Engineer: The surface in question is a stretch of strands, loops and helices on a YxiG family protein from Cytobacillus, and the binder is a 79-residue minibinder.

The target sequence is: MSSDLNRINTLFAEKAEYWDLDDLQIDYLNETISLKLLSCHKQQIKKTYIFIKEVMSFFVYQEAIEGTIRLNDRRFTEANLLSEISYHNNGFGHIKIENLESDLKEIEKLHAKTNFYFQVNNKDNFFIEANSVQINDELFVNLLAESGTLKYID

The starting binder is: MKKFFLLPLFFKKSINSNSKKKYFLKVFASAEDGDDAEAYLIIFTDDGDYYEGDAKVSIDGGNITLKFDPDKMKFERRR

Modelled complex:
């Protein structure tokens, strides 16, 4: 087990999982997904900043539930919960493209193997393929070099 | 009644191909109540060609499959 795998997930468990999600930013042009997390423990507010950087791909899967409450529903002021967050260098899932015309068939070789996952309010699932992450002042880089799921193209 | 929401899928990749072209993909996907999810793919080349088409989306855990309808692909030259 790599030291990055263990250290990243230890930080996620200690400083992020089940914390309040105060802000979530997706910056397409800078290839960054950012999380601001808050916890109130023993009358102190603790903060964690997570920057998932060099994002190659991501998708969000929202489970629509019988309830009508959406994240943007202005009638509710409750904090959002980061209900899960984890990193796995062997990946969480794949994005595949099928059934293209023969002259585009090479595109079907594209693989996206997501290595970060987080969940908001037990409902919204974020799957992210990224090469680096910063958790507060700790930076982890070259996370995709060992996966073999994507080559950089000059 | 089963309902799934898929927010816009971001997919920024380039592919080294035998034709020397580099392909860039943007995927837009959504799920509707009671129906299969649908996606719209836009494929660009580095010399300005542009392909677009509709795809069916299937989701199985963390796996997403985008299956195109080749009869509905469109090609357009762009600058």
């Amino acid at each position: 087990m790599s030291s990055d795998l263990n250290r990243i997930n230890t930080l996620f468990a200690e400083k992020a999982e089940y914390w309040d999600l105060d802000d979530l930013q997706i910056d397409y042009l800078n290839e960054t997904i950012s999380l601001k997390l808050l916890s109130c423990h023993k009358q102190q507010i603790k903060k964690t900043y997570i920057f998932i950087k060099e994002v190659m791909s991501f998708f969000v899967y929202q489970e629509a539930i019988e309830g009508t409450i959406r994240l943007n529903d202005r009638r509710f002021t409750e904090a959002n919960l980061l209900s899960e967050i984890s990193y796995h260098n062997n990946g969480f899932g794949h994005i595949k493209i099928e059934n293209l015309e023969s002259d585009l068939k090479e595109i079907e070789k594209l693989h996206a193997k997501t290595n970060f996952y987080f969940q908001v309010n037990n409902k919204d699932n974020f799957f992210i393929e990224a090469n680096s992450v910063q958790i507060n002042d700790e930076l982890f880089v070259n996370l995709l070099a060992e996966s073999g799921t994507l080559k950089y193209i000059d | 009644m089963k309902k799934f929401f898929l927010l816009p899928l971001f997919f920024k990749k380039s592919i080294n191909s035998n034709s020397k072209k580099k392909y860039f993909l943007k995927v837009f996907a959504s799920a509707e109540d009671g129906d299969d999810a649908e996606a719209y793919l836009i494929i660009f080349t580095d010399d300005g060609d542009y392909y677009e088409g509709d795809a069916k989306v299937s989701i199985d855990g963390g796996n997403i499959t985008l299956k195109f309808d080749p009869d509905k692909m469109k090609f357009e030259r762009r600058r």

Analyst: All structures and binding effects here are model predictions, not experimental findings. Each round is compared with the parent sequence, the best design so far. The starting binder has no reliably predicted position on the target.

Engineer: What does Ile59→Leu, in the binder's fourth strand, do to complex formation?

Analyst: It is predicted to leave it about the same. Neither version docks convincingly, so there are no contacts to interpret. Ile59 stays.

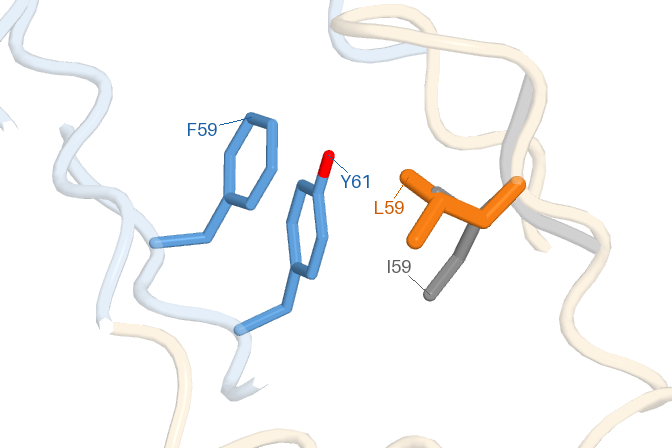
Ile59→Leu near target Phe59 and Tyr61, with the old side chain gray, the new one orange and target residues blue. The close-ups each come from a single predicted structure, whose polar contacts are dashed; the discussion ignores those that don't recur across predictions.

Engineer: How would you classify Phe4→Tyr/Gly62→Pro, in the first strand and a loop?

Analyst: Affinity-enhancing, by prediction, and a definite binding pose emerges. Tyr4 rests against target Tyr61. Pro62 nestles against target Phe92, Gly93 and Phe127 and forms a backbone hydrogen bond with His94. Proline may stiffen the loop while offering those aromatic rings a nonpolar surface, but the credit can't be divided. Both substitutions enter the parent sequence.

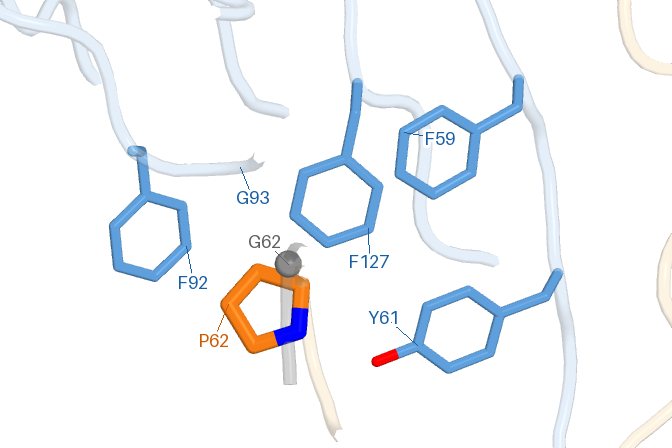
Gly62→Pro with target Phe59, Tyr61, Phe92, Gly93 and Phe127.

Engineer: Does Lys22→Leu/Pro62→Ser, both in loops, leave binding unchanged?

Analyst: No, predicted binding goes down, and the pose becomes uncertain. Lys22 only grazes target Ile153 in the parent, whereas Pro62 lies against Phe92 and Phe127. Losing proline is the likelier cause, though this pair doesn't isolate it. Neither is kept.

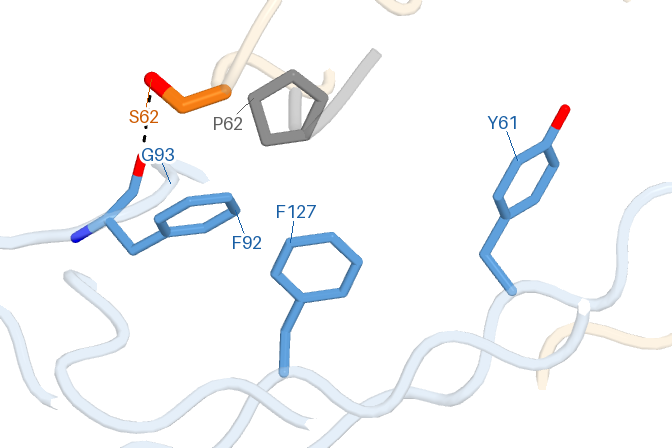
Pro62→Ser with target Tyr61, Phe92, Gly93 and Phe127.

Engineer: Does Pro8→Gln, in the first strand, push affinity up or down?

Analyst: Up, the model says. Pro8 merely brushes target Phe58, Phe59 and Val60, while Gln8 makes a backbone hydrogen bond with Val60. Proline lacks an amide hydrogen, so replacing it probably lets the strands pair properly. Binder Tyr4 also gains a backbone bond to target Ala64 and contact with Ile69, although a few contacts elsewhere disappear. Gln8 is carried forward.

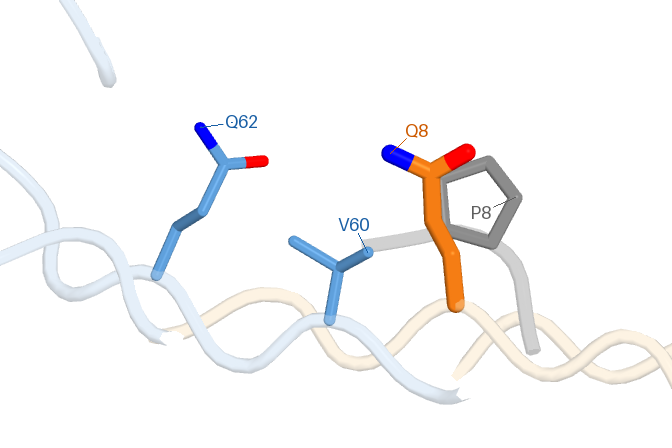
Pro8→Gln beside target Val60 and Gln62.

Engineer: What do you expect for complex formation with Leu66→Pro, in the fifth strand?

Analyst: It is predicted to be disfavoured. Leu66 pairs its backbone with target Lys96 and Glu98 and leans on Ile97. With proline the binder shifts, Pro66 meets target Tyr117 instead, and binder Pro62 loses its bond to His94. Proline likely disrupts the pairing along this strand. Leu66 stays.

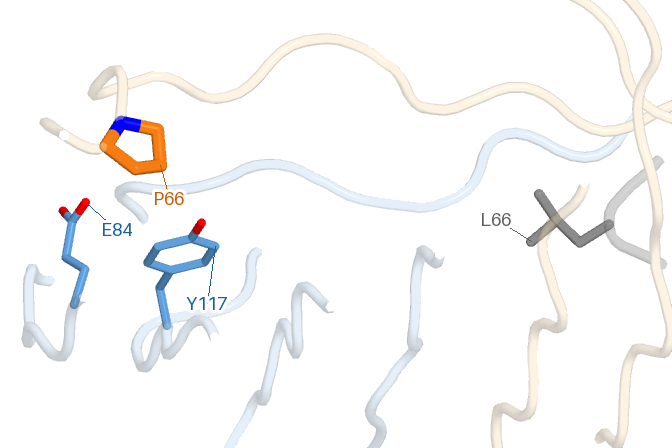
Leu66→Pro with target Glu84 and Tyr117, the parent overlaid on the variant's pose.

Engineer: Which class does Leu25→Ala, in the second strand, fall into?

Analyst: Neutral, as modelled. Leu25 touches target Ile97, while alanine makes no lasting contact. That hydrophobic contact seems dispensable, but removing it gains nothing, so the parent sequence stands.

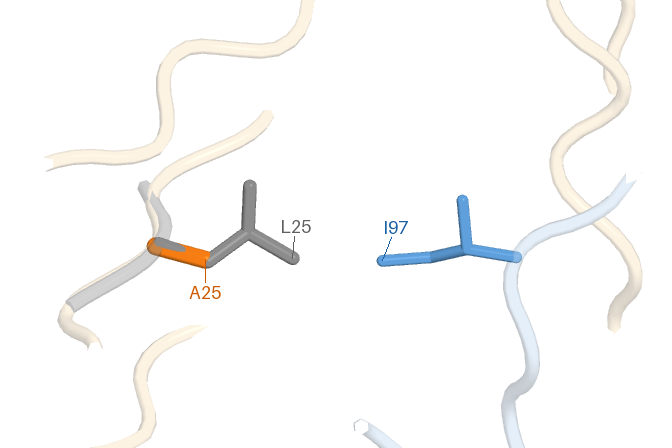
Leu25→Ala near target Ile97.

Engineer: Is binding the same after Phe10→Arg, in the first strand?

Analyst: No, it is expected to fall. Phe10 lies against target Tyr28 and Phe58 and bonds to the Phe58 backbone. Arginine retains only the Tyr28 contact. A flexible, charged side chain is probably a poor match for this aromatic patch. Phe10 remains.

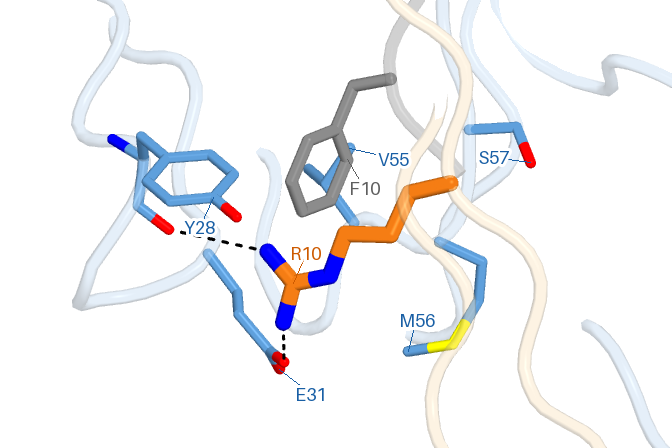
Phe10→Arg with target Tyr28, Glu31 and Met56, the parent overlaid on the variant's pose.

Engineer: Which way does Phe68→Ala, in the fifth strand, move affinity?

Analyst: Neither way, going by the prediction. Alanine gives up the ring's contact with target Ile97 but still touches Leu100 and keeps the backbone hydrogen bonds to Glu98 and Asn99. Binder Met73 loses target Leu100, while binder Asn63 gains a hydrogen bond to target His94. The backbone seems to matter more here than the ring. The parent keeps Phe68.

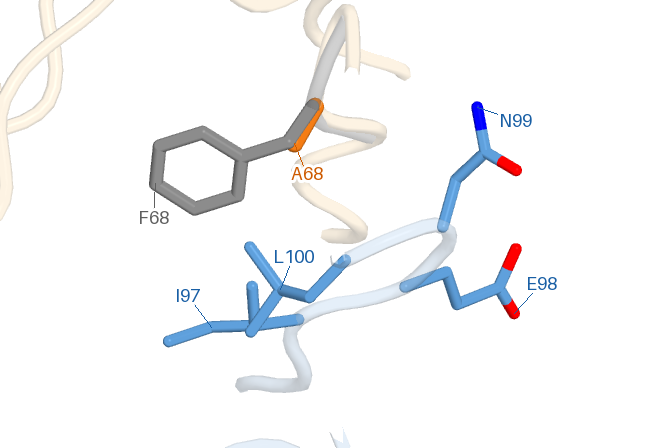
Phe68→Ala with target Ile97, Glu98, Asn99 and Leu100.

Engineer: How does complex formation respond to Tyr4→Leu, in the first strand?

Analyst: It is predicted to be essentially unaffected. Leucine loses tyrosine's contact with target Ile69 but preserves the backbone bond to Ala64, which suggests the ring adds little. Tyr4 stays.

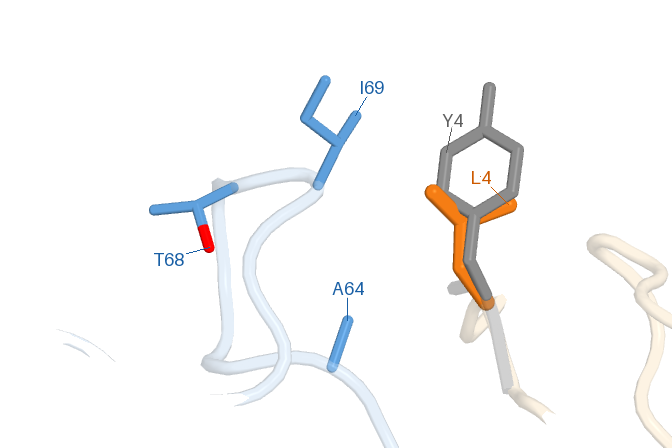
Tyr4→Leu beside target Ala64, Thr68 and Ile69.

Engineer: How do you class Leu7→Lys/Tyr23→Lys, in the first and second strands?

Analyst: Strongly affinity-reducing in the model, with no dependable pose left. In the parent, Leu7 sits against target Phe59, and Tyr23 against Ile107 and Leu110 in a target helix. Burying charge at either nonpolar site is probably costly, but the blame can't be apportioned. Both are dropped.

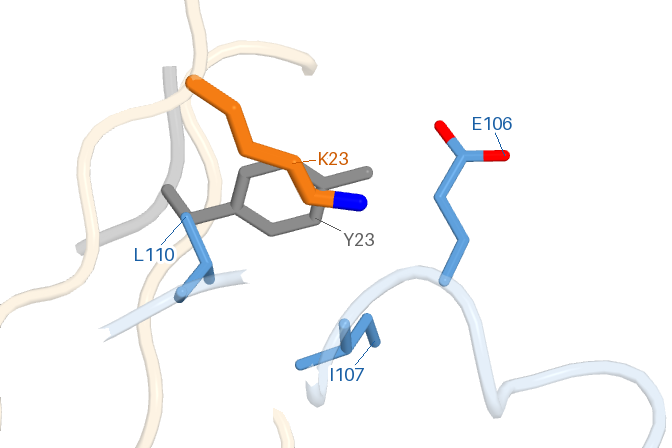
Tyr23→Lys with target Glu106, Ile107 and Leu110, the variant overlaid on the parent's pose.

Engineer: Does Leu6→Trp, in the first strand, leave binding where it is?

Analyst: No, computed binding goes up. Tryptophan keeps leucine's backbone bond with target Gln62 and its contact with Leu71, and adds a hydrogen bond to the Ile69 backbone. Its ring offers an NH donor that leucine lacks, which plausibly explains the gain. Trp6 joins the parent sequence.

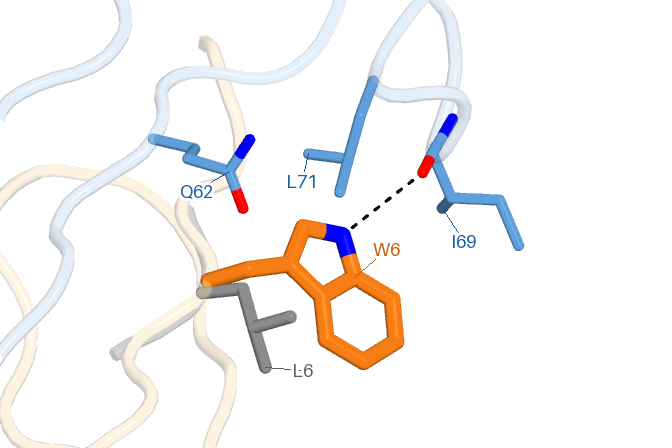
Leu6→Trp with target Gln62, Ile69 and Leu71.

Engineer: What is your view on Tyr4→Trp, nearby in that strand: affinity up or down?

Analyst: Down, according to the prediction. Both residues make the same backbone bond to target Ala64, so the contacts don't explain the loss. Since leucine is tolerated here, the extra bulk may be unhelpful. Tyr4 is retained.

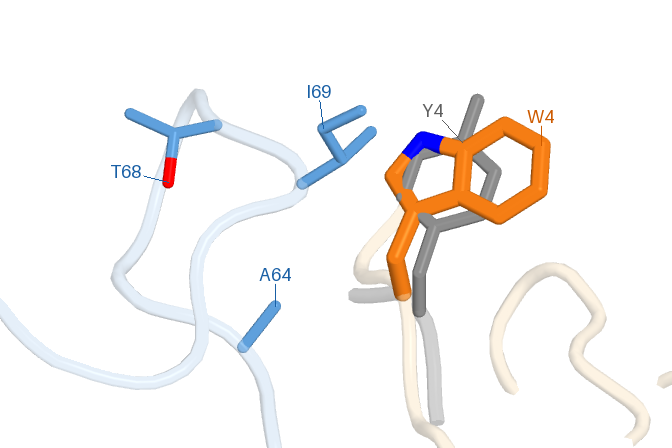
Tyr4→Trp beside target Ala64, Thr68 and Ile69.

Engineer: What is the forecast for complex formation with Phe11→Ile/Tyr23→Glu, in the first and second strands?

Analyst: It is predicted to be heavily disfavoured. Ile11 still reaches target Leu110, as phenylalanine does, and also touches Ser57. Glu23 abandons tyrosine's contacts with target Ile107 and Leu110, and binder Ile15 loses target Glu106. I suspect the charge facing that helix, but position 23 is never changed alone, and Ile11 may contribute. Neither is kept.

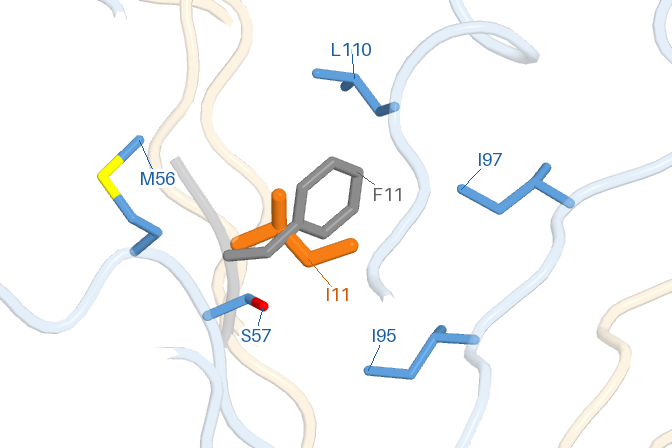
Phe11→Ile with target Met56, Ser57, Ile95, Ile97 and Leu110.

Engineer: How would you label Ser14→Lys/Ile64→Val, in a loop and the fifth strand?

Analyst: Predicted to be affinity-enhancing. Lys14 touches target Tyr152, as serine does. Val64 gives up contact with target Ile95 but keeps Phe59 and the backbone bonds to His94 and Lys96. Elsewhere, binder Lys13 meets target Met56, and binder Lys26 hydrogen-bonds to target Tyr28. The contacts don't show which substitution helps, and both go forward.

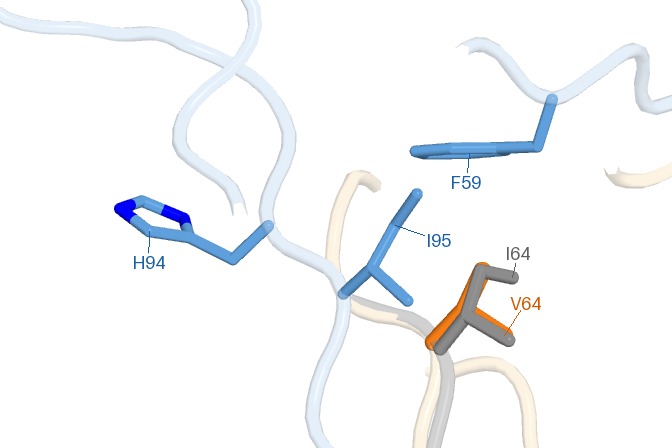
Ile64→Val with target Phe59, His94 and Ile95.

Engineer: Is binding unchanged by Phe11→Lys, in the first strand?

Analyst: No, modelled binding drops sharply. Phe11 nestles among target Ser57, Ile95, Leu110 and His111, while lysine makes only a backbone bond to Met56. The strand slips: binder Tyr4 trades target Ala64 for Gln62, and Trp6 loses Gln62 and Leu71. The buried ring appears to hold the strand in register. Phe11 stays.

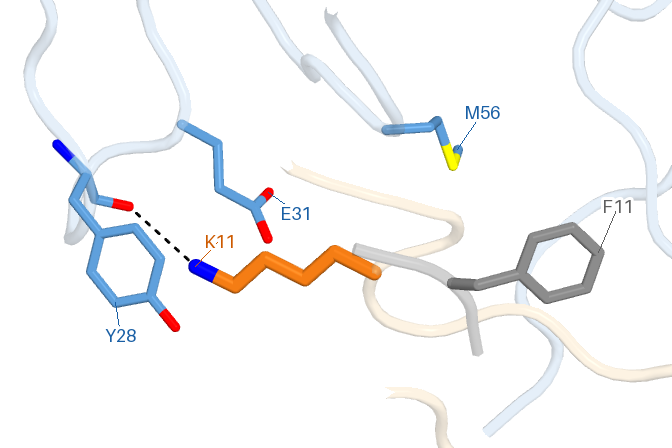
Phe11→Lys with target Tyr28, Glu31 and Met56, the parent overlaid on the variant's pose.

Engineer: Would Lys67→Arg, in the fifth strand, raise or lower affinity?

Analyst: Lower it, in the prediction. Arginine keeps the contact with target Asn99 and adds a salt bridge to Glu98, while binder Lys26 loses its hydrogen bond to target Tyr28. The contacts give no clear cause, though an exposed salt bridge often earns little because water competes for both charges. Lys67 remains.

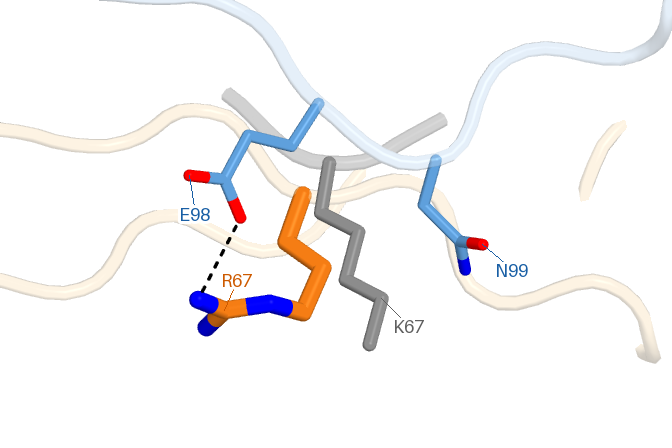
Lys67→Arg beside target Glu98 and Asn99.

Engineer: What happens to complex formation with Val64→Ser, in the same strand?

Analyst: It is predicted to be strongly disfavoured, and the binder no longer settles into a credible pose. Val64 presses against target Phe59 while pairing with His94 and Lys96. Isoleucine and valine both support that arrangement, so the site probably needs a branched, nonpolar side chain that favours a strand. Serine is rejected.

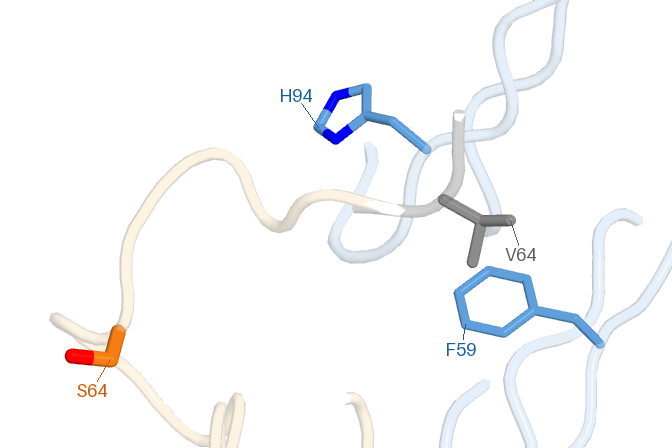
Val64→Ser with target Phe59 and His94, the variant overlaid on the parent's pose.

Engineer: How do you classify Leu66→Ile, also in the fifth strand?

Analyst: Affinity-enhancing, as computed. Isoleucine keeps the backbone bonds to target Lys96 and Glu98 and the contact with Ile97. Binder Lys13 moves from target Met56 to His111, and binder Phe75 reaches target Leu104, while a few other contacts lapse. Isoleucine's greater preference for strands may steady the pairing that proline disrupts. It is kept.

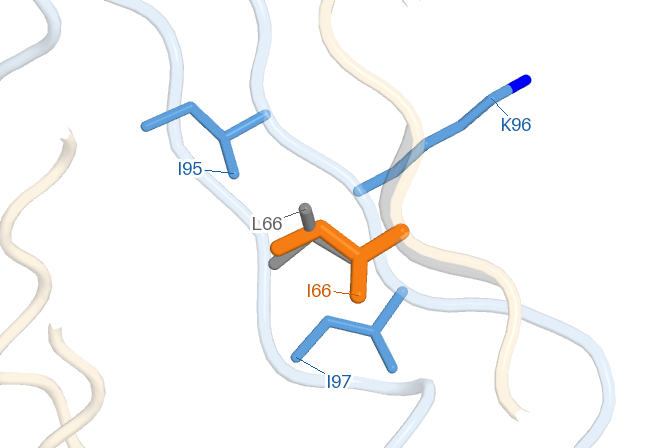
Leu66→Ile with target Ile95, Lys96 and Ile97.

Engineer: Which design comes out best overall?

Analyst: That one, carrying Phe4→Tyr/Leu6→Trp/Pro8→Gln/Ser14→Lys/Gly62→Pro/Ile64→Val/Leu66→Ile. It is predicted to bind far better than the starting design, with a confidently modelled interface.

Its sequence is: MKKYFWLQLFFKKKINSNSKKKYFLKVFASAEDGDDAEAYLIIFTDDGDYYEGDAKVSIDGPNVTIKFDPDKMKFERRR

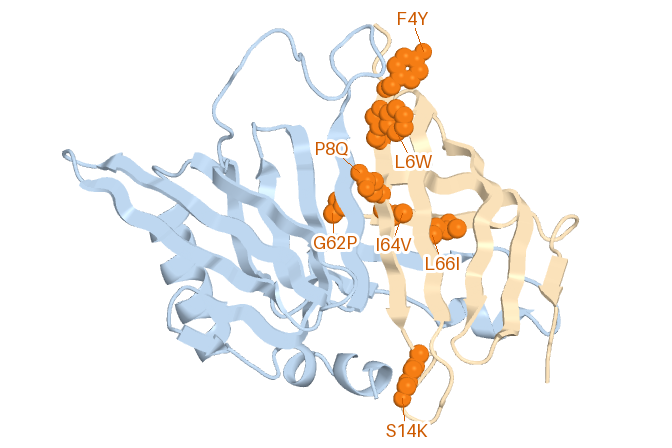
The whole final complex, with the target pale blue, the binder pale orange and side chains that differ from the start as orange spheres.

Engineer: So what does this target want from a binder?

Analyst: The predictions favour backbone pairing along two stretches of the target. The binder's first strand runs beside target Met56 to Ala64, and its fifth beside His94 to Asn99. Proline is best avoided at binder positions 8 and 66, though it appears to suit the loop at 62, against target Phe92 and Phe127.

The favoured side chains there are mostly nonpolar: binder Phe10 against target Tyr28 and Phe58, Phe11 among Ile95, Leu110 and His111, Val64 against Phe59, and Ile66 against Ile97. Binder Trp6 adds a hydrogen bond to its packing. Leu7 and Tyr23 also look worth preserving, though that evidence comes from paired substitutions. Binder positions 25 and 68 tolerate alanine, and position 4 accepts leucine but fares worse with tryptophan.

Charged or small polar residues at the nonpolar sites are predicted to weaken binding. Charge seems to belong at the rim, where binder Lys3, Lys12, Lys13 and Lys14 meet target Glu63, Glu31, Glu129 and Asp154, respectively. Even there, as Arg67 shows, an extra salt bridge need not improve predicted affinity.